Nanobody substitutions against a DUF302 domain-containing protein

The target is a DUF302 domain-containing protein from a Chloroflexota bacterium.

Target sequence: MFQVMLEFDEEWAVNDSHRVEGNFDCEIAVSPIIAKRRAGVYLAMHVTMMTLAGTPTLVVGERPVWRCPVYFNYLPLGEVGTLGTIEVDAQTGEAIPLTPEQISAMQERANAIATRLAPRAVAAV

Starting nanobody, numbered sequentially along the chain: EVQLVESGGGLVQTGDSLRLSCAASGSISSGFIAAWFRQAPGKQRELVARVMGDGSTLYADFAKVRFTISRDTAKQTVYLQMSSLRPEDTAVYYCAVAANGRDYWGQGTQVTVSS

The predicted pose of the binder on its target:
Amino acid sequence: MFQVMLEFDEEWAVNDSHRVEGNFDCEIAVSPIIAKRRAGVYLAMHVTMMTLAGTPTLVVGERPVWRCPVYFNYLPLGEVGTLGTIEVDAQTGEAIPLTPEQISAMQERANAIATRLAPRAVAAV
Amino acid sequence: EVQLVESGGGLVQTGDSLRLSCAASGSISSGFIAAWFRQAPGKQRELVARVMGDGSTLYADFAKVRFTISRDTAKQTVYLQMSSLRPEDTAVYYCAVAANGRDYWGQGTQVTVSS
Repeated sequence: MFQVMLEFDEEWAVNDSHRVEGNFDCEIAVSPIIAKRRAGVYLAMHVTMMTLAGTPTLVVGERPVWRCPVYFNYLPLGEVGTLGTIEVDAQTGEAIPLTPEQISAMQERANAIATRLAPRAVAAV
Repeated sequence: EVQLVESGGGLVQTGDSLRLSCAASGSISSGFIAAWFRQAPGKQRELVARVMGDGSTLYADFAKVRFTISRDTAKQTVYLQMSSLRPEDTAVYYCAVAANGRDYWGQGTQVTVSS
């Protein structure tokens, strides 16, 4: 089972209840398992080998994407932090490229976590 | 200091199998993450496969059926079993290990698959 999210361009005033009814039709050509794998490959290539793509959420809007959380995995502890998100186009299966700024931010967060968790050792000569 | 040495590359024919090995020298954590990357002439380096400390694996699409990554943590060695090789698999194959809070890379081993 996976979750589906609908996003709208505008914020709506919130009251006690709203009813939303409508039809949409879009092709979802890429399974969540494939999207997760492709996100993981992208992250390992561009961010660090210690990244994991988490459970995808289908986001339906102007175009459908699989949105994955990005976790940092520092063994033996496992998943020890969230680095951000990555999206995979649900029709083409291509990971939507992260900007250089996003990649750098993820790498900085990962390094900060690794430094905090690493045992302190005497510097090698 | 950790150094990685790849071996097992060479010239083979289409349809052949090869096993690449990557041995780590020096002390690394038993939960090390290992990966194989490849780079063909004129192309960007791409992930082939990764194995996490818990044994879970990740494969690129082209590798999912034909390649298997494994490791021997006691020997600090990483393997890539390649089968049904094709000319498009021709590349320099690089071993990578994440351990001790750092990434380590080998120098690469050439795999050439002839028609």

All structures and binding effects below come from computation rather than measurement.

Trial 1. The G53D/Y59D change is predicted to help binding. In the binder's CDR2, G53 only grazes target L75, whereas D53 has a side chain to rest against it. Position 59 stays at the fringe of target R37 and V41, as either tyrosine or aspartate. The added packing may explain the gain, though neither substitution is tested alone. Both enter the baseline, the best design so far.

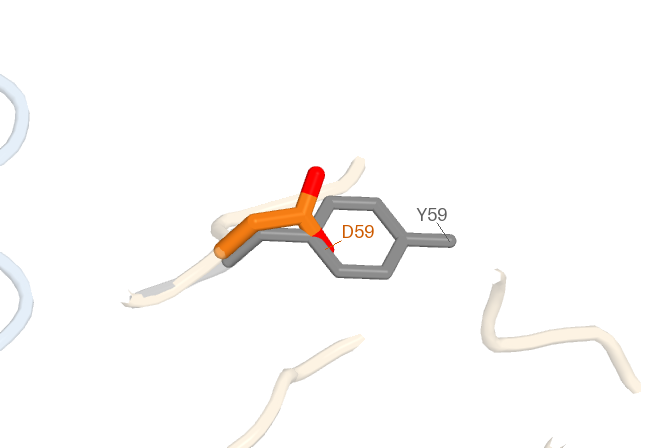
Y59D, with the old side chain gray and the new one orange; target residues, blue in these close-ups, are too distant to be drawn here. Each close-up shows one of several predicted models, with close polar atoms joined by dashes; the text goes by what most predictions agree on, which may be fewer bonds.

Trial 2. For M52F/D59Y/A98F, predicted binding is far lower. In the baseline, binder M52 lies against target L52 and N73, and A98 in CDR3 sits on target M49 and M50. The variant yields no reliable pose, so its contacts are unknown. D59Y merely restores the starting residue, which suggests that the rigid rings at 52 and 98 are the likelier problem. The baseline stays.

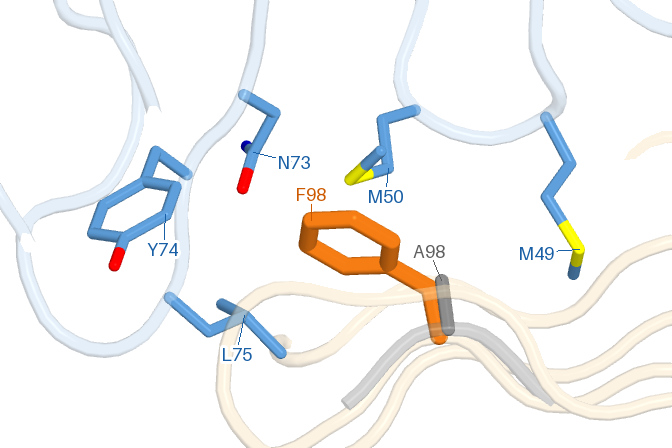
A98F near target M49, M50 and N73 to L75, with the variant laid onto the earlier pose.

Trial 3. With S30N/A35I/G101Q in place, the binder is predicted to underperform the baseline. N30 gives up a faint touch on target L75 and P76, but I35 now presses on target M49, and Q101 meets target Y74 and hydrogen-bonds to the L75 backbone. Binder D103 also gains bonds to target T48 and M49. However, binder I33 leaves target M50, binder L47 leaves target M45, and binder R50 loses its bond to the M49 backbone. The new contacts apparently do not repay the old, and nothing is kept.

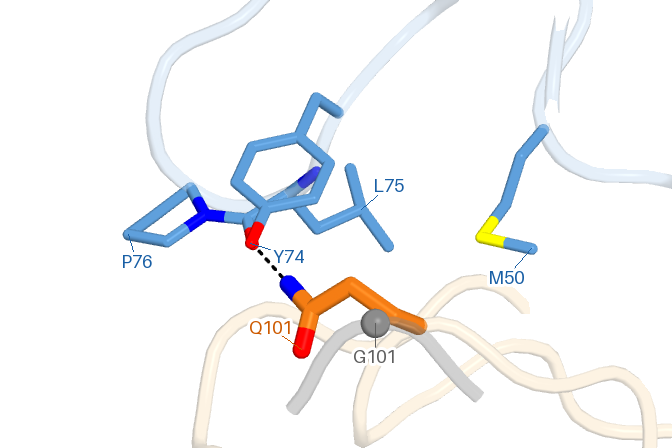
G101Q beside target M50, Y74, L75 and P76.

Trial 4. The I33L/A34I/A98K variant is dropped, with much weaker predicted binding. In CDR1, leucine at 33 trades target L75 for M49 while keeping M50, and position 34 makes no lasting contact before or after. K98 keeps target M50 but loses M49. Binder R50 and M52 also lose packing on target M49 and L52, respectively. A long, charged lysine may sit poorly against greasy methionines.

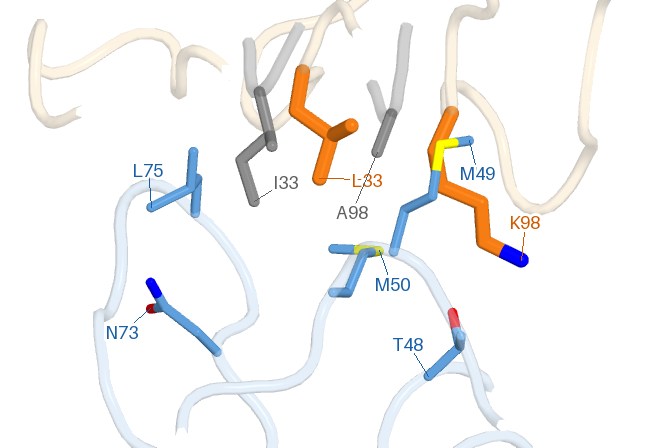
I33L and A98K near target M49, M50, N73 and L75.

Trial 5. The R50F/D53T change is predicted to hurt binding badly. Binder R50 in CDR2 hydrogen-bonds to the backbone of target M49 and T51. Phenylalanine can lie against target A44 and M49, but its ring cannot supply those bonds. Binder M52 also comes off target L52 and N73, and I33 off target M50. Since T53 still contacts target L75, losing the arginine is the more plausible cause. The baseline is unchanged.

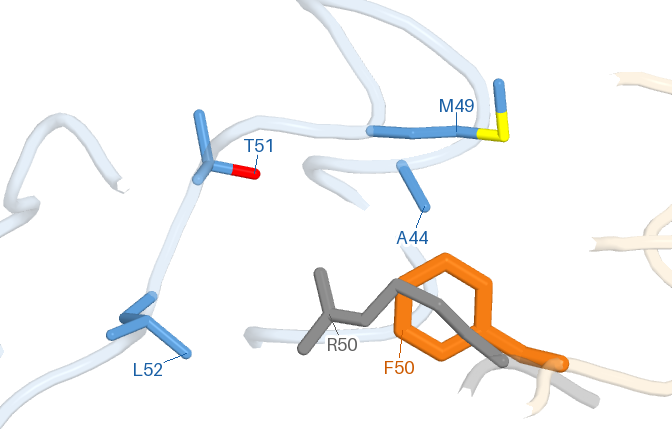
R50F among target A44, M49, T51 and L52.

Trial 6. For F32L/A98L/D103Y, expected binding is much lower, and the variant is discarded. In the baseline, binder F32 skims target L75, A98 rests on target M49 and M50, and D103 lies against M49. The variant cannot be placed with confidence. Larger side chains at 98 and 103 could crowd these methionines, but no new contacts are available to confirm that.

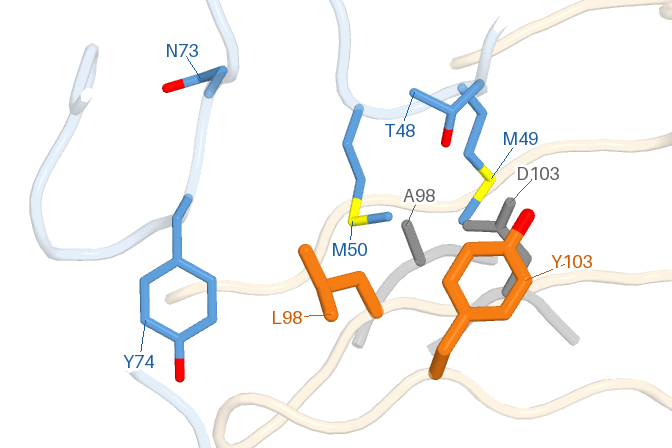
D103Y and A98L near target T48, M49, M50, N73 and Y74.

Trial 7. With M52T/D53K/L58D in place, the modelled binder falls far short of the baseline. The short T52 hardly reaches target L52 and loses N73. Binder L58 covers R37, G40 and V41 on a target helix, whereas D58 only brushes V41, despite a charge that might have suited R37. K53 retains contact with target L75. The likely cost is the loss of hydrophobic cover at 52 and 58, and the set is rejected.

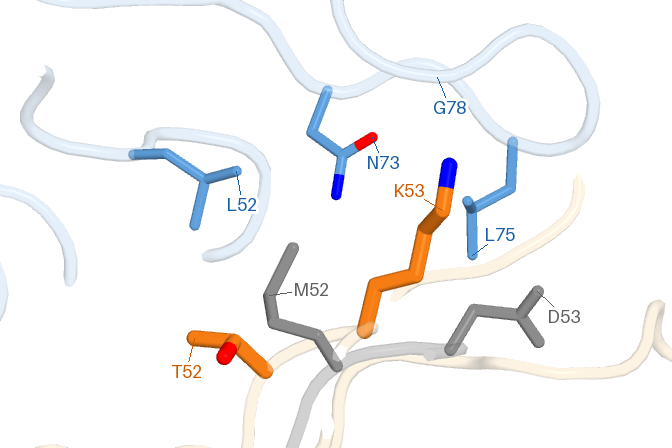
D53K and M52T near target L52, N73, L75 and G78.

Trial 8. The I33M/A98T variant is set aside, as it is predicted to bind far worse. Binder I33 fits against target M50 and L75, while the more flexible M33 only glances off these and their neighbours. T98 holds target M50 but not M49. Binder L47 and R50 also lose packing on target M45 and M49, respectively. Even a modest enlargement at 98 may be unwelcome, although M33 could equally be responsible.

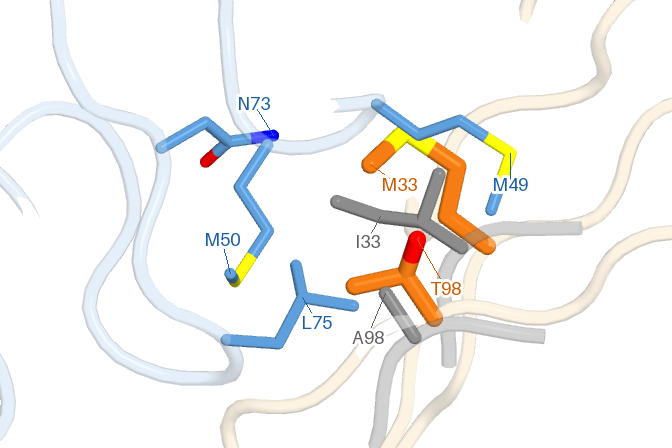
I33M and A98T beside target M49, M50, N73 and L75.

Trial 9. The I33S/A34S/V97F change is expected to hurt binding severely and is not retained. The small, polar S33 loses the packing on target M50 and L75, while S34 and F97 only skirt target M49. Binder R50 loses its bond to the target T51 backbone, and binder M52 leaves target L52 and N73. Binder A35 and D103 gain contacts with M49, but stripping the hydrophobic side chain from 33 may outweigh them.

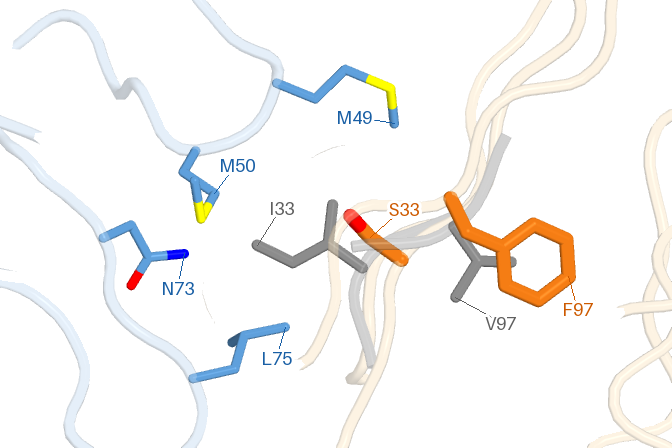
I33S and V97F near target M49, M50, N73 and L75.

Trial 10. For M52Y/D59Y/A98K, computed binding is far lower, so the baseline stands. No dependable pose emerges to show what replaces the packing of binder M52 on target L52 and N73, or of A98 on target M49 and M50. As in trial 2, a ring at 52 arrives with a larger residue at 98, and their effects cannot be separated.

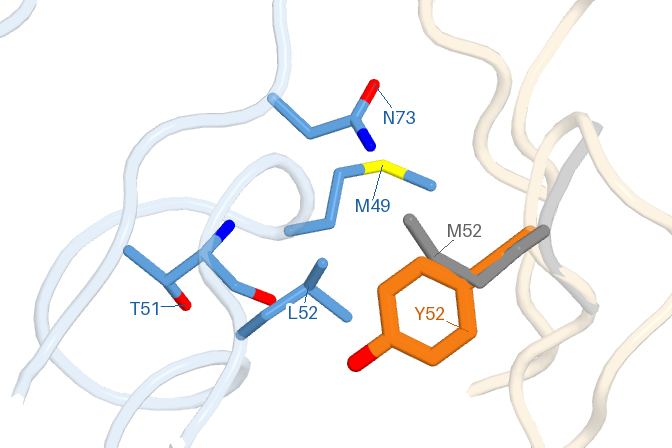
M52Y near target M49, T51, L52 and N73, with the variant laid onto the earlier pose.

Trial 11. With S30F/A96V/A98Y in place, the binder is predicted to trail the baseline by a wide margin. F30 reaches a broad patch of target M50, F72, Y74, A114 and L117, and V96 still contacts target M49. Yet Y98 loses M49, keeping only M50, and binder M52 slips off target L52. The new patch may be gained at the expense of the central fit. None of this is carried forward.

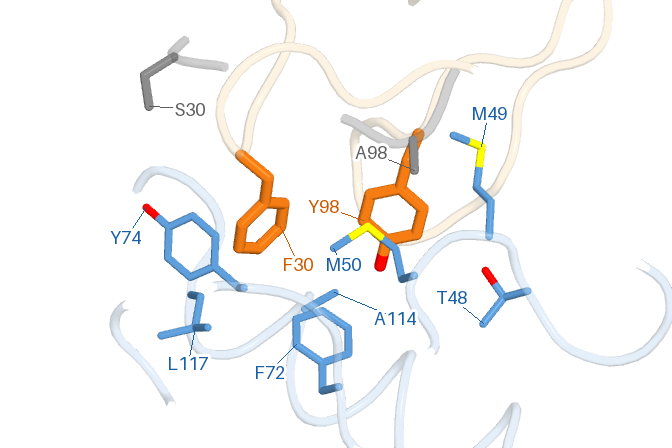
S30F and A98Y near target M49, M50, F72, Y74, A114 and L117, with the old binder laid onto the new pose.

Trial 12. The D53I/L58W/D103V variant is rejected for much poorer predicted binding. The original binder residues lie against target L75, the R37 to V41 stretch of helix, and M49, respectively. Their replacements give no trustworthy pose. Tryptophan may be too bulky where leucine lies over target G40, but the contacts cannot settle the cause.

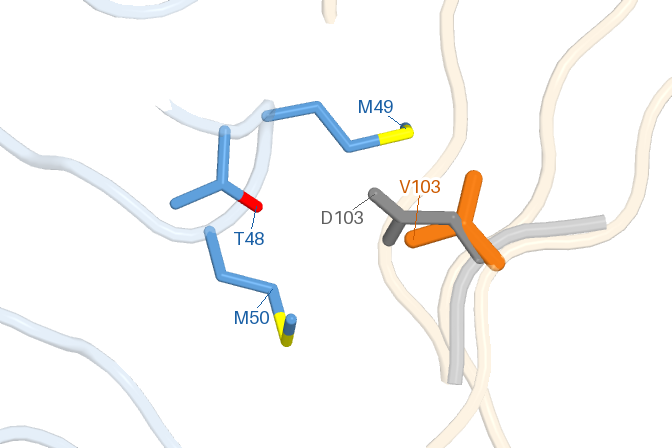
D103V near target T48, M49 and M50, with the variant laid onto the earlier pose.

Trial 13. The I33V/L58F/V97A change is predicted to hurt binding greatly. F58 keeps target R37 and reaches target L52, but abandons G40 and V41. V33 makes only light contact with target M49 and L75, and position 97 remains peripheral. Binder M52 also loses target N73. A flat ring may follow the helix less well than leucine, though the substitution is not isolated. The baseline holds.

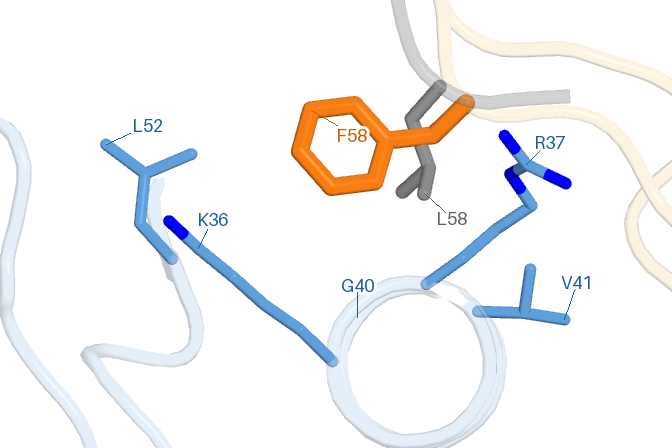
L58F beside target K36, R37, G40, V41 and L52.

Trial 14. For A34V/D53W/L58I, predicted binding is much lower. V34 has no stable target contact, and W53 rests on target L75 as aspartate does. I58, however, only grazes target R37, V41 and L52, and the binder shifts position. Isoleucine matches leucine in size but branches nearer the backbone, so shape may matter here, although the bulky W53 could also drive the shift. The variant is dropped.

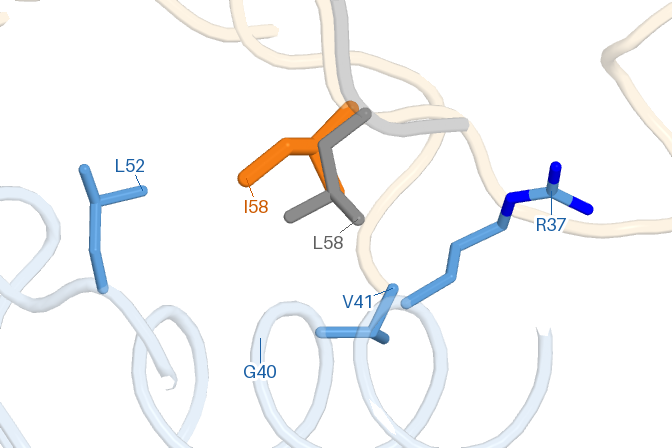
L58I near target R37, G40, V41 and L52.

Trial 15. With I33V/D59F/V97F in place, the binder is predicted to outbind the baseline. V33 keeps target M50 and releases L75, while F59 and F97 remain marginal to the interface. The gains lie elsewhere: binder N100 settles against target Y74 and L75 and hydrogen-bonds to the L75 backbone, and an unfavorable like-charge approach between binder K64 and target R37 disappears. Binder R50 loses packing on target M49 but keeps its backbone bonds. The effect seems indirect, and because I33V and V97F each appear in earlier losing variants, context evidently matters. All three substitutions join the baseline.

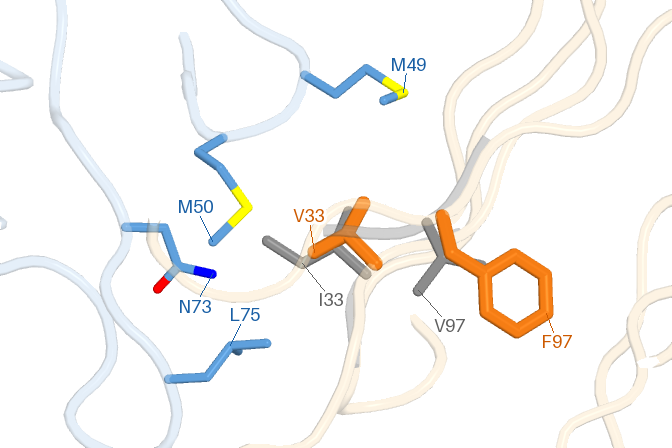
I33V and V97F near target M49, M50, N73 and L75.

Trial 16. The L58S/N100R/D103N variant is discarded, with far weaker predicted binding. S58 loses hold of the target helix, and R100 exchanges the close fit on target Y74 and L75 for faint contact with Q107 and N111. N103 gains hydrogen bonds to the backbone of target A44 and M49, but the pose moves. Binder L47 leaves target V41 and M45, and binder R50 loses its bond to target T51. Releasing both 58 and 100 probably unseats the binder.

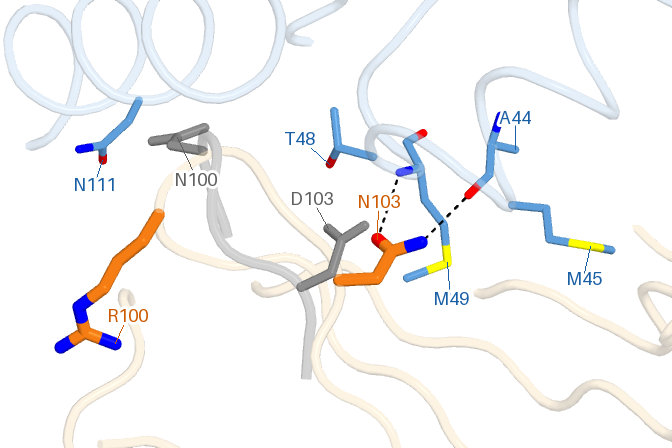
D103N and N100R near target A44, M45, T48, M49 and N111, with the old binder laid onto the new pose.

The best design overall comes from trial 15 and carries I33V/G53D/Y59F/V97F relative to the start. It is predicted to bind far better than the starting nanobody, with a confidently modelled interface.

Final sequence: EVQLVESGGGLVQTGDSLRLSCAASGSISSGFVAAWFRQAPGKQRELVARVMDDGSTLFADFAKVRFTISRDTAKQTVYLQMSSLRPEDTAVYYCAFAANGRDYWGQGTQVTVSS

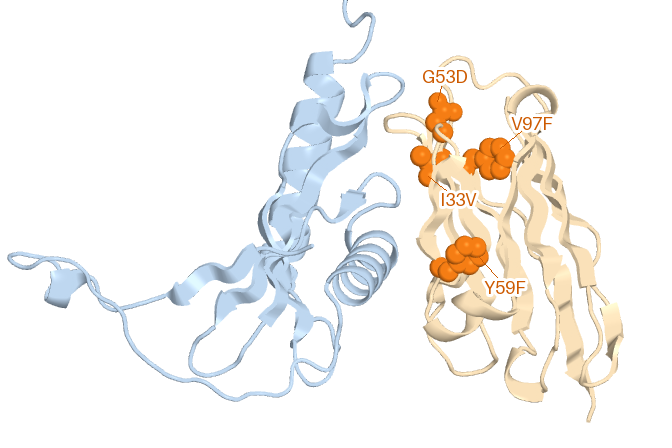
The final complex, with the target pale blue, the binder pale orange and side chains that differ from the start as orange spheres.

The predictions favor compact hydrophobic cover over target M49 and M50, supplied by valine at binder position 33, framework F37, and alanines at 96 and 98. On the target helix, they favor leucines at binder 47 and 58, with binder D61 forming salt bridges to target R37 and R38. In CDR2, they favor arginine at 50 for bonding to the backbone of target M49 and T51, a flexible methionine at 52 against target L52 and N73, and a side chain at 53, here aspartate, that reaches target L75. In CDR3, asparagine at 100 adds packing on target Y74 and L75 and a backbone hydrogen bond.

The predictions argue against enlarging binder A98, replacing R50, M52 or L58, or putting a small polar residue at 33. Each of these appears only in variants with much poorer predicted binding, though always alongside other substitutions. New contacts, including the recurring hydrogen bonds from position 103, do not rescue those variants. The favored binder adds contacts at the edge while keeping its central fit intact.